# Fitting a minibinder to an acyl-ACP thioesterase hotdog domain

An arginine in a target loop gave this binding site its most distinctive feature: a long, positively charged side chain able to form salt bridges, donate hydrogen bonds and offer a surface for packing. The target was a bacterial acyl-ACP thioesterase N-terminal hotdog domain-containing protein, and its partner was a 94-residue minibinder.

Target sequence: MRIFTQEIIVEVQDIDIQKRVSNLCYVQWMQDLAIQHSTSVGWSMERYEAVGQSWVVRQHTITYKRPAFLGEVITAATWVSAFAPRQSLRRYLFWRGADKTLLAEAETNWVYIDLKSGRPIRLPDELRAAFETVEDNSEVLRLLRK

Starting binder: DDNYGGPPDAATIRAMKVGVKNVIKILKKKIKAAEKTGSKALPIIKKTLKVAQQALKEGKKSDAAFLKANGKVIEAAQKLSKMEQKVAKEAAQQ

The two are predicted to dock like this:
Amino acid sequence: MRIFTQEIIVEVQDIDIQKRVSNLCYVQWMQDLAIQHSTSVGWSMERYEAVGQSWVVRQHTITYKRPAFLGEVITAATWVSAFAPRQSLRRYLFWRGADKTLLAEAETNWVYIDLKSGRPIRLPDELRAAFETVEDNSEVLRLLRK
Amino acid sequence: DDNYGGPPDAATIRAMKVGVKNVIKILKKKIKAAEKTGSKALPIIKKTLKVAQQALKEGKKSDAAFLKANGKVIEAAQKLSKMEQKVAKEAAQQ
């Protein structure tokens, strides 16, 4: 699947001292979504371990637009936007369907490494081929607004 | 467009009330599960449900009343979460 979506129900552990979803919680959700999307296309954590390779985060960029609160339902979407020989760019949208509000948008620059050496390595062709990219965020936003 | 910390607007309060309705739905399922297993968390689940239901009742009075009552929902949910962690830890030790 090109675009992985998941509904998240905001639980009390997601809430910060200001009684809103914590900004740190979005980072955890981004990592979980990336793992789940990768698994859904045949690249589980177990498979990465078996080939001795892994993704590591180089950079997250997150824009927090509106707060979210306990019990709310968030539709999260993630997809791969682009590949380079040893890197990928993953993007995310966090949407509240109840009031049609974009809560946050984000991206992650991932570097593919060899676990033994720790050095960046070229993506296996099979891994690269498992992900169909989406360059235009507006396609995803239109999907969420339905 | 962006709201960095002012009081929640009317649309946000409506979304928060939908959130509390979802909390109530989840708590009712937890009660059924706790009754089947005889969980000692059952009383605190029931108490949390009452607090959440009261928050929606308060919301019929005013948005300000809802916001105050929603704070109590969060506090009750925090206590329930601690009890659930305790119950889960005890079950894993058996």
């Amino acid at each position: 699947m090109r675009i992985f979506t998941q509904e998240i129900i905001v639980e009390v552990q997601d809430i910060d001292i200001q009684k809103r979803v914590s900004n740190l919680c979005y980072v955890q959700w981004m990592q979980d979504l990336a793992i789940q999307h990768s698994t859904s296309v045949g690249w589980s954590m177990e498979r990465y371990e078996a080939v001795g390779q892994s993704w590591v985060v180089r950079q997250h960029t997150i824009t927090y637009k509106r707060p979210a609160f306990l019990g709310e339902v968030i539709t999260a979407a993630t997809w791969v936007s682009a590949f380079a020989p040893r890197q990928s760019l993953r993007r995310y949208l966090f949407w509240r369907g109840a009031d049609k509000t974009l809560l946050a948008e984000a991206e992650t620059n991932w570097v593919y490494i060899d676990l033994k050496s720790g050095r960046p390595i070229r993506l296996p062709d099979e891994l690269r081929a498992a992900f169909e990219t989406v360059e235009d965020n507006s396609e995803v936003l239109r999907l969420l607004r339905k | 467009d962006d709201n960095y910390g002012g009081p929640p607007d009317a649309a946000t309060i409506r979304a928060m009330k939908v959130g509390v309705k979802n909390v109530i739905k989840i708590l009712k399922k937890k009660i059924k599960a706790a009754e089947k297993t005889g969980s000692k968390a059952l009383p605190i689940i029931k108490k949390t449900l009452k607090v959440a239901q009261q928050a929606l009742k308060e919301g019929k009075k005013s948005d300000a009343a809802f916001l105050k009552a929603n704070g109590k929902v969060i506090e009750a949910a925090q206590k329930l979460s601690k009890m659930e962690q305790k119950v889960a830890k005890e079950a894993a030790q058996q």

That arginine, Arg66, initially met Asp1, Asn3 and Asp9 in the binder's N-terminal loop. Binder helix 1 lay against target Phe69 and Leu70, while helix 3 covered target Val12 and Lys19.

All structures and outcomes here were predicted by a model, not measured, and real binding may differ. Each trial made one mutation in the current lead, the best design up to that point, and was judged against it.

## Trial 1: Asp1→Ser

The Asp1→Ser form of the binder was predicted to grip the target about as tightly as the starting design. Asp1, at the tip of the binder's loop, had made a backbone hydrogen bond to target Arg66. Serine found no lasting contact, and binder Asp2 stopped resting on target Lys65, although binder Asn22 gained packing against target Gly71.

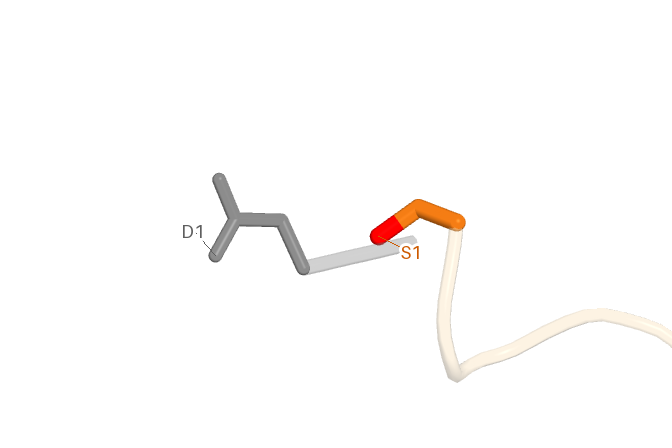
Asp1→Ser, with the old binder overlaid on the new pose and no target residue near enough to draw; close-ups show old side chains in gray, new ones in orange and target residues in blue. Here and below, any dashes link polar atoms that lie close in one sampled model; the description keeps to bonds found in a majority of the models.

## Trial 2: Asp1→Asn

Variant Asp1→Asn was computed to be affinity-preserving. Asparagine resembles aspartate without the charge, and it too gave up the bond to target Arg66 and the neighbouring contact with target Lys65. Those contacts seemed dispensable in the starting design, which remained the current lead.

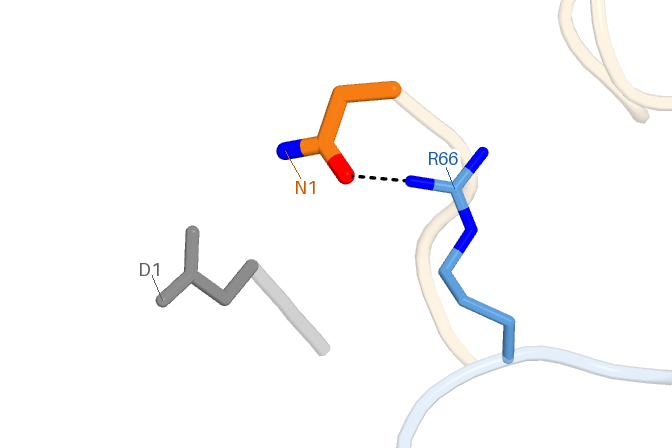
Asp1→Asn near target Arg66, with the old binder overlaid on the new pose.

## Trial 3: Ala77→His

As I read the prediction, Ala77→His was a non-event for binding. Alanine in helix 3 sat against target Val12, and histidine reached target Leu70 as well. Meanwhile, binder Ala15 lost its packing against target Arg96. The mutation was not kept.

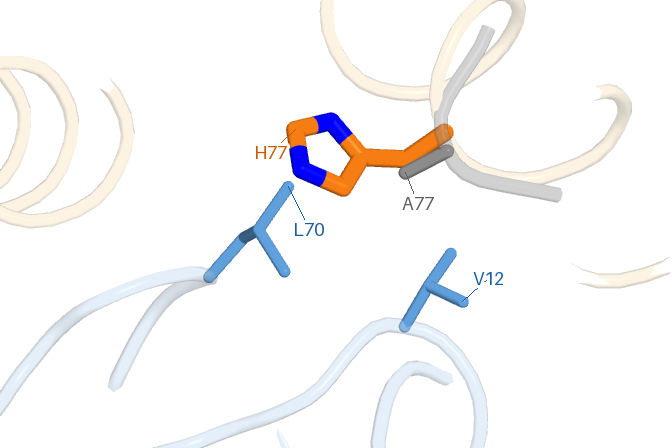
Ala77→His beside target Val12 and Leu70.

## Trial 4: Ala11→Lys

The Ala11→Lys change helped predicted binding and was carried forward. Alanine in helix 1 had only grazed target Asp99. Lysine lay against that loop residue and hydrogen-bonded to Thr101 on a target strand. Its length probably brought these partners within reach, and its positive charge would suit the acidic Asp99.

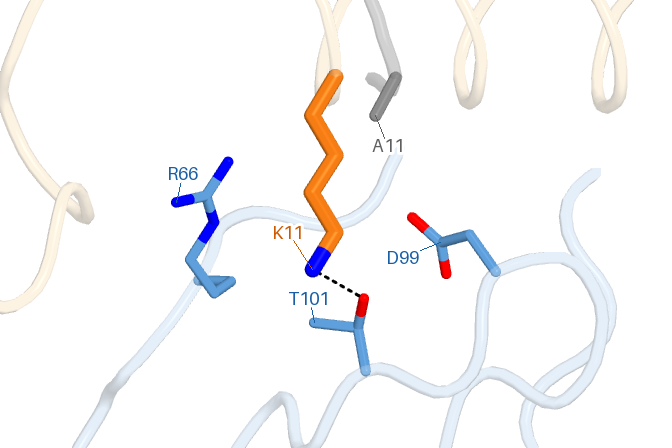
Ala11→Lys with target Arg66, Asp99 and Thr101.

## Trial 5: Ser81→Leu

With Ser81→Leu, the binder was expected to hold the target about as tightly as the current lead. Serine in helix 3 brushed target Val12 and Gln13, whereas leucine settled against Val12. This hydrophobic pairing was chemically reasonable but earned no place in the design.

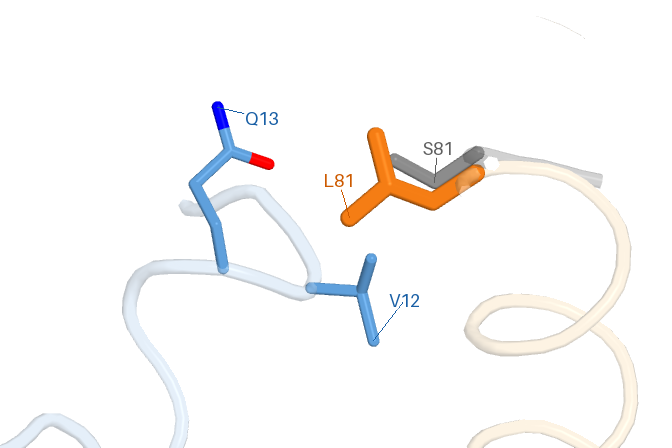
Ser81→Leu beside target Val12 and Gln13.

## Trial 6: Asp1→Ser

Variant Asp1→Ser, now made alongside Lys11, was modelled as affinity-lowering. Asp1 had no stable target contact in the current lead, and serine only skimmed target Arg66. However, binder Tyr4 lost its packing against target Arg66 and Pro67, suggesting that the binder's loop had shifted. A mutation tolerated in one background had become costly in another.

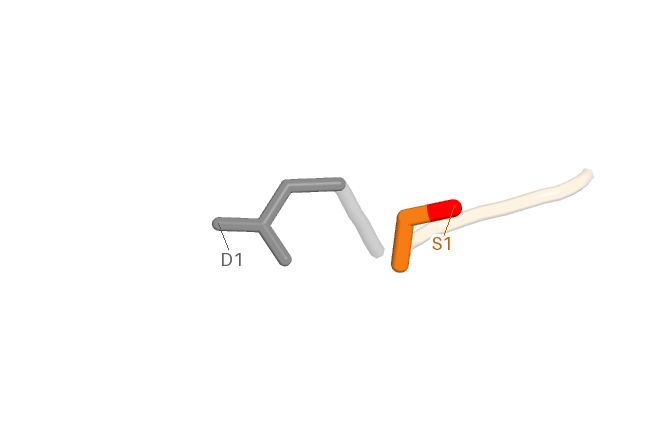
Asp1→Ser, with the old binder overlaid on the new pose and no target residue near enough to draw.

## Trial 7: Lys11→Tyr

I read Lys11→Tyr as a large loss for predicted binding. Tyrosine scarcely reached target Asp99, and the hydrogen bond to target Thr101 disappeared. A rigid, uncharged ring apparently could not stand in for a flexible chain ending in an amine.

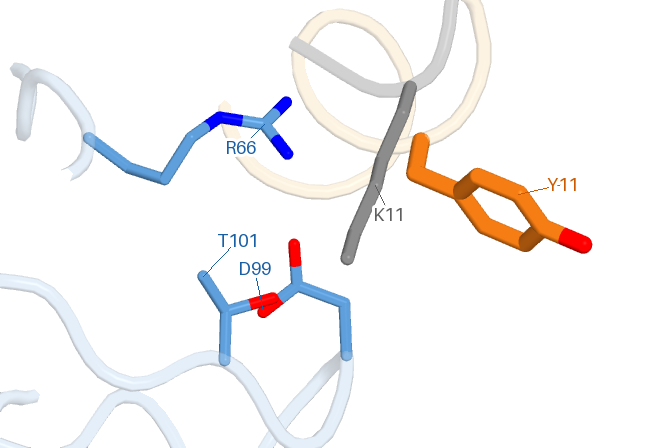
Lys11→Tyr with target Arg66, Asp99 and Thr101.

## Trial 8: Lys11→Glu

The Lys11→Glu change hurt binding in the model. Glutamate lost the bond to target Thr101 and placed a negative charge near target Asp99, where repulsion was likely. The contacts did not explain why tyrosine had fared worse still. Lys11 stayed.

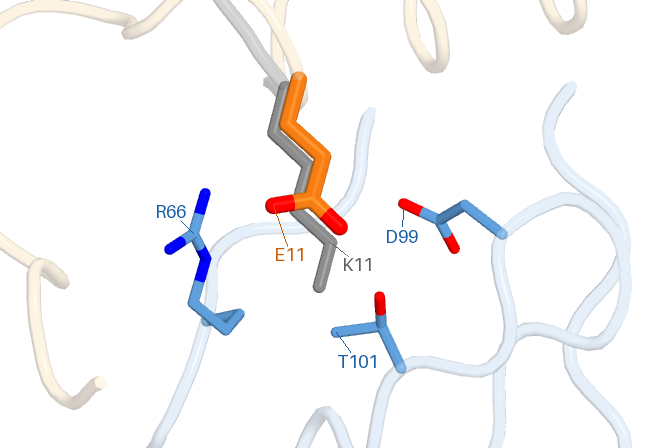
Lys11→Glu with target Arg66, Asp99 and Thr101.

## Trial 9: Ser81→Phe

The Ser81→Phe form had much the same predicted grip as the current lead and was set aside. Phenylalanine turned serine's glancing contacts with target Val12 and Gln13 into packing. As with leucine, covering more of this target helix brought no evident reward.

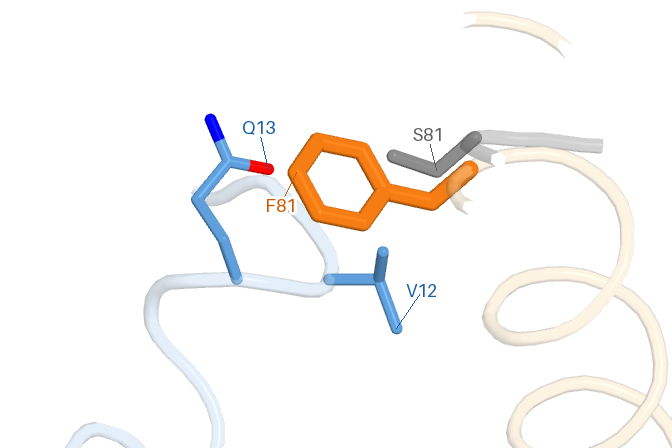
Ser81→Phe beside target Val12 and Gln13.

## Trial 10: Asp2→Val

Variant Asp2→Val was predicted to lower affinity. Aspartate in the binder's loop had rested on target Lys65, while valine only brushed Lys65 and Tyr64. Binder Tyr4 also came away from target Tyr64, Arg66 and Pro67. The acid may have helped position the loop along this basic stretch.

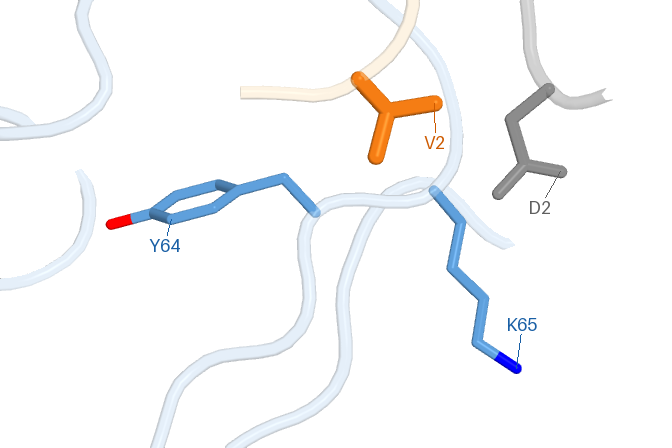
Asp2→Val near target Tyr64 and Lys65, with the old binder overlaid on the new pose.

## Trial 11: Asn3→Ile

To my eye, Asn3→Ile was a loss for computed binding. Asparagine had lightly touched target Lys65, Arg66 and Pro67. Isoleucine instead grazed target Gln18 and Arg20, and binder Tyr4 lost its packing against target Tyr64 and Pro67. The branched, nonpolar side chain perhaps favored a different path for the loop.

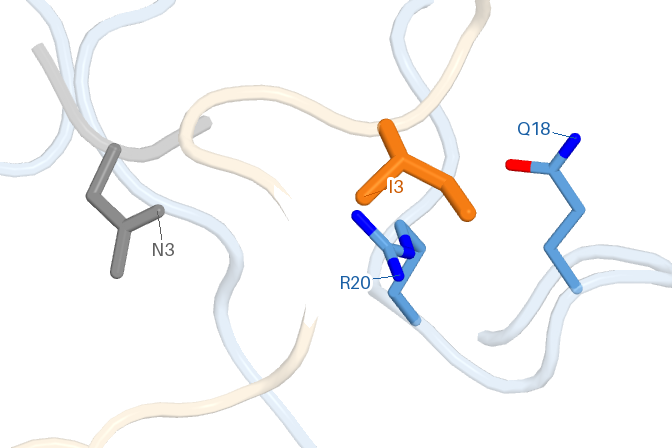
Asn3→Ile near target Gln18 and Arg20, with the old binder overlaid on the new pose.

## Trial 12: Met16→Leu

The Met16→Leu change badly hurt predicted binding. Both side chains lay against target Phe69 from helix 1, so the contacts did not explain the drop. Unbranched, flexible methionine may have fitted the aromatic ring in a way that leucine could not.

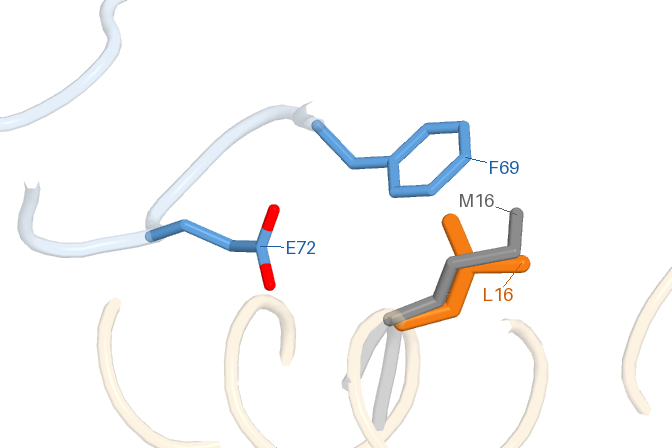
Met16→Leu with target Phe69 and Glu72.

## Trial 13: Thr12→Asp

The Thr12→Asp form was predicted to grip the target far more tightly, and it became the current lead, retaining Lys11. Threonine in helix 1 had hydrogen-bonded to target Arg66 and leaned on target Phe69. Aspartate made a salt bridge with Arg66, kept the Phe69 contact and added target Pro67.

Binder Tyr4 also gained a hydrogen bond between its backbone and that of target Lys65, and binder Lys11 came to rest against Arg66 despite their like charges. The salt bridge plausibly drove the gain, and the new acid may have eased that repulsion.

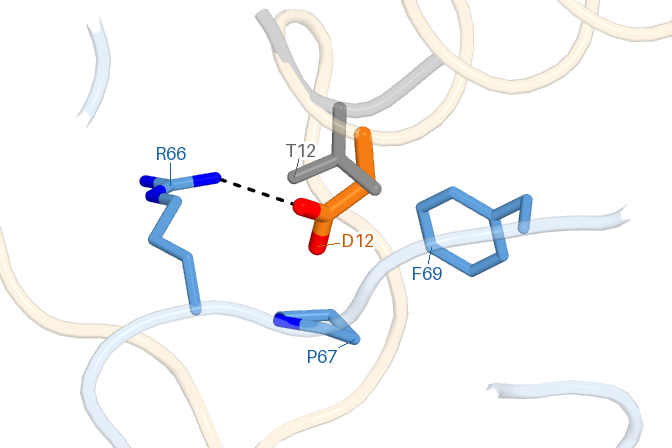
Thr12→Asp with target Arg66, Pro67 and Phe69.

## Trial 14: Met16→Phe

Variant Met16→Phe was computed to be affinity-lowering, so Met16 stayed. Phenylalanine extended beyond target Phe69 to Pro67 and Ala68. Binder Asp12 gained a salt bridge to target Arg96, binder Ala15 met that same arginine, and binder Ile74 reached target Ile15.

In exchange, binder Tyr4, Lys11 and Asp12 lost their packing against target Pro67, Arg66 and Phe69, respectively. The bulky ring may have nudged helix 1 out of a better fit.

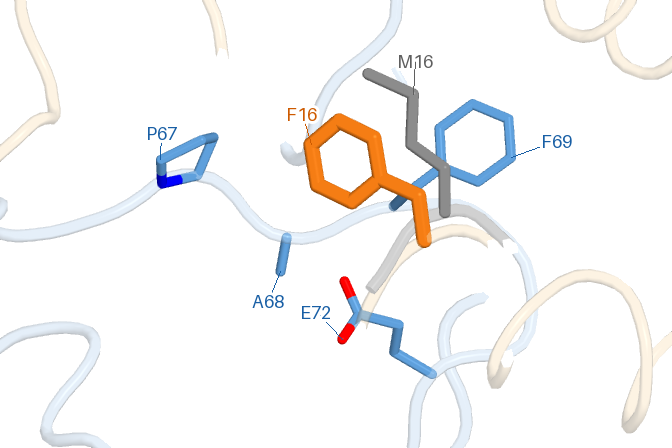
Met16→Phe with target Pro67, Ala68, Phe69 and Glu72.

## Trial 15: Tyr4→Gln

The way I see it, Tyr4→Gln made little difference to modelled binding. Tyrosine in the binder's loop had lain along target Tyr64 through Pro67, with backbone hydrogen bonds to target Arg20 and Lys65. Glutamine retained only the packing against Tyr64. The contacts left this tolerance unexplained, and the current lead stood.

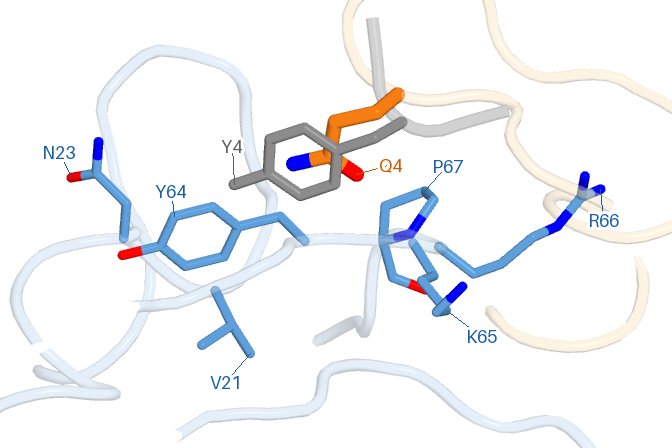
Tyr4→Gln with target Val21, Asn23 and Tyr64 through Pro67.

## Trial 16: Ala77→Met

The Ala77→Met change was neutral for predicted binding and was not adopted. Like histidine, methionine kept alanine's contact with target Val12 and added Leu70. This helix 3 position seemed to have room for a larger side chain without needing one.

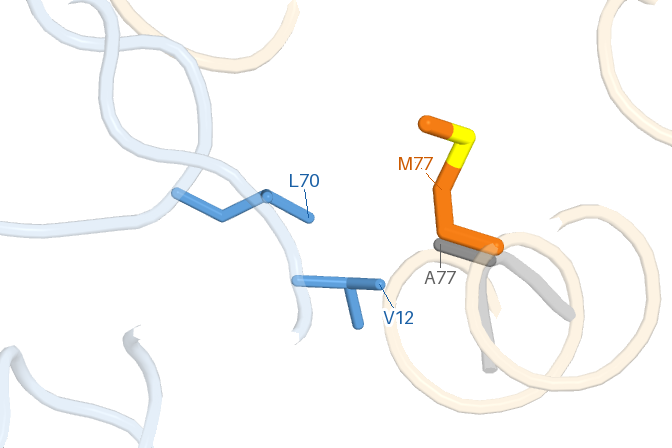
Ala77→Met beside target Val12 and Leu70.

## Trial 17: Ser81→Phe

The Ser81→Phe form, this time carrying Asp12, was expected to hold on about as tightly as the current lead. The ring again lay against target Val12 and Gln13, which serine had hardly reached. Binder Tyr4 gained packing against target Arg20, and binder Ile74 against target Ile15, yet Ser81 stayed.

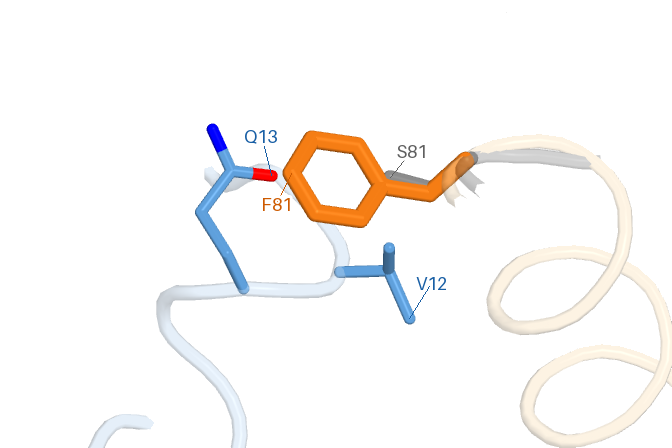
Ser81→Phe beside target Val12 and Gln13.

## Trial 18: Tyr4→Glu

Variant Tyr4→Glu was modelled as affinity-preserving and was not carried forward. Glutamate kept the packing against target Tyr64 and Lys65 and the backbone bond to Lys65, but lost the contacts with target Arg20, Arg66 and Pro67. Together with glutamine, it suggested that the ring was dispensable here. The earlier losses of Tyr4 contacts may therefore have been symptoms of a displaced loop.

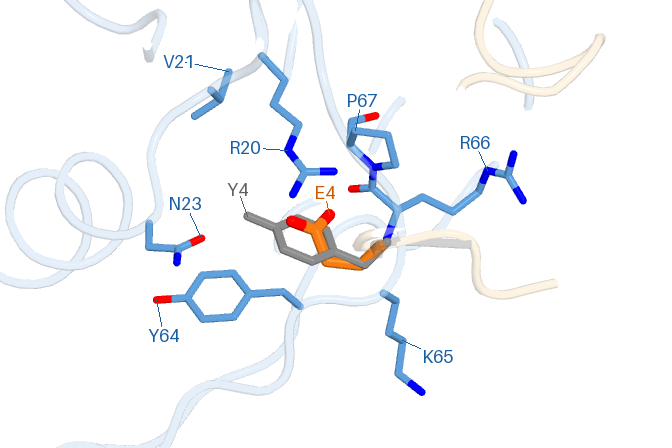
Tyr4→Glu with target Arg20, Val21, Asn23 and Tyr64 through Pro67.

## The final design: Ala11→Lys/Thr12→Asp

The best design overall was Ala11→Lys/Thr12→Asp. It was predicted to bind far better than the starting design, and its interface was modelled with confidence.

Final binder: DDNYGGPPDAKDIRAMKVGVKNVIKILKKKIKAAEKTGSKALPIIKKTLKVAQQALKEGKKSDAAFLKANGKVIEAAQKLSKMEQKVAKEAAQQ

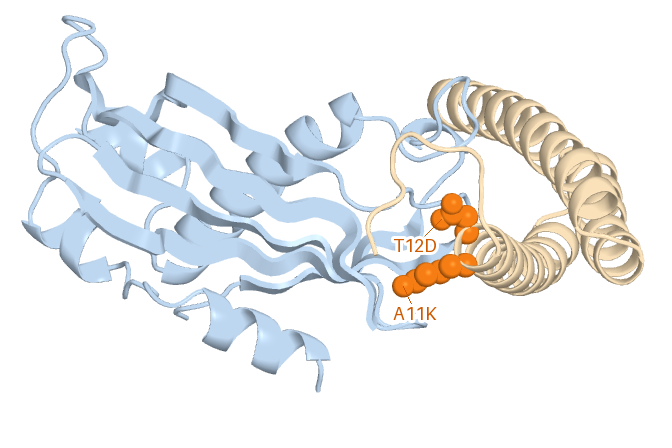
The final complex, with the target in pale blue, the binder in pale orange and the Ala11→Lys/Thr12→Asp side chains as orange spheres.

## What this target wants from a binder

The predictions favored a helix 1 matched to the target loop from Arg66 to Phe69 and its surroundings. That meant aspartate at binder position 12 to pair with Arg66, lysine at 11 to reach target Thr101 near Asp99, and methionine at 16 against Phe69. Tyrosine or glutamate at 11 was disfavored, as was leucine or phenylalanine at 16.

They also favored a polar, acidic N-terminal loop. In the final model, binder Asp1 and Asp9 formed salt bridges with target Arg66, and binder Asp2 with target Lys65, whose backbone paired with binder Asn3 and Tyr4. Branched hydrophobic residues at 2 and 3 were costly, as was serine at 1 once Lys11 was present, whereas position 4 accepted glutamine or glutamate.

Binder Asn22, Val23, Ile74 and Gln78 contacted target Gly71, Leu70, Lys19 and Val12, respectively, but their preferences went untested. Small residues sufficed at binder positions 77 and 81, where extra bulk added contact without improving predicted binding.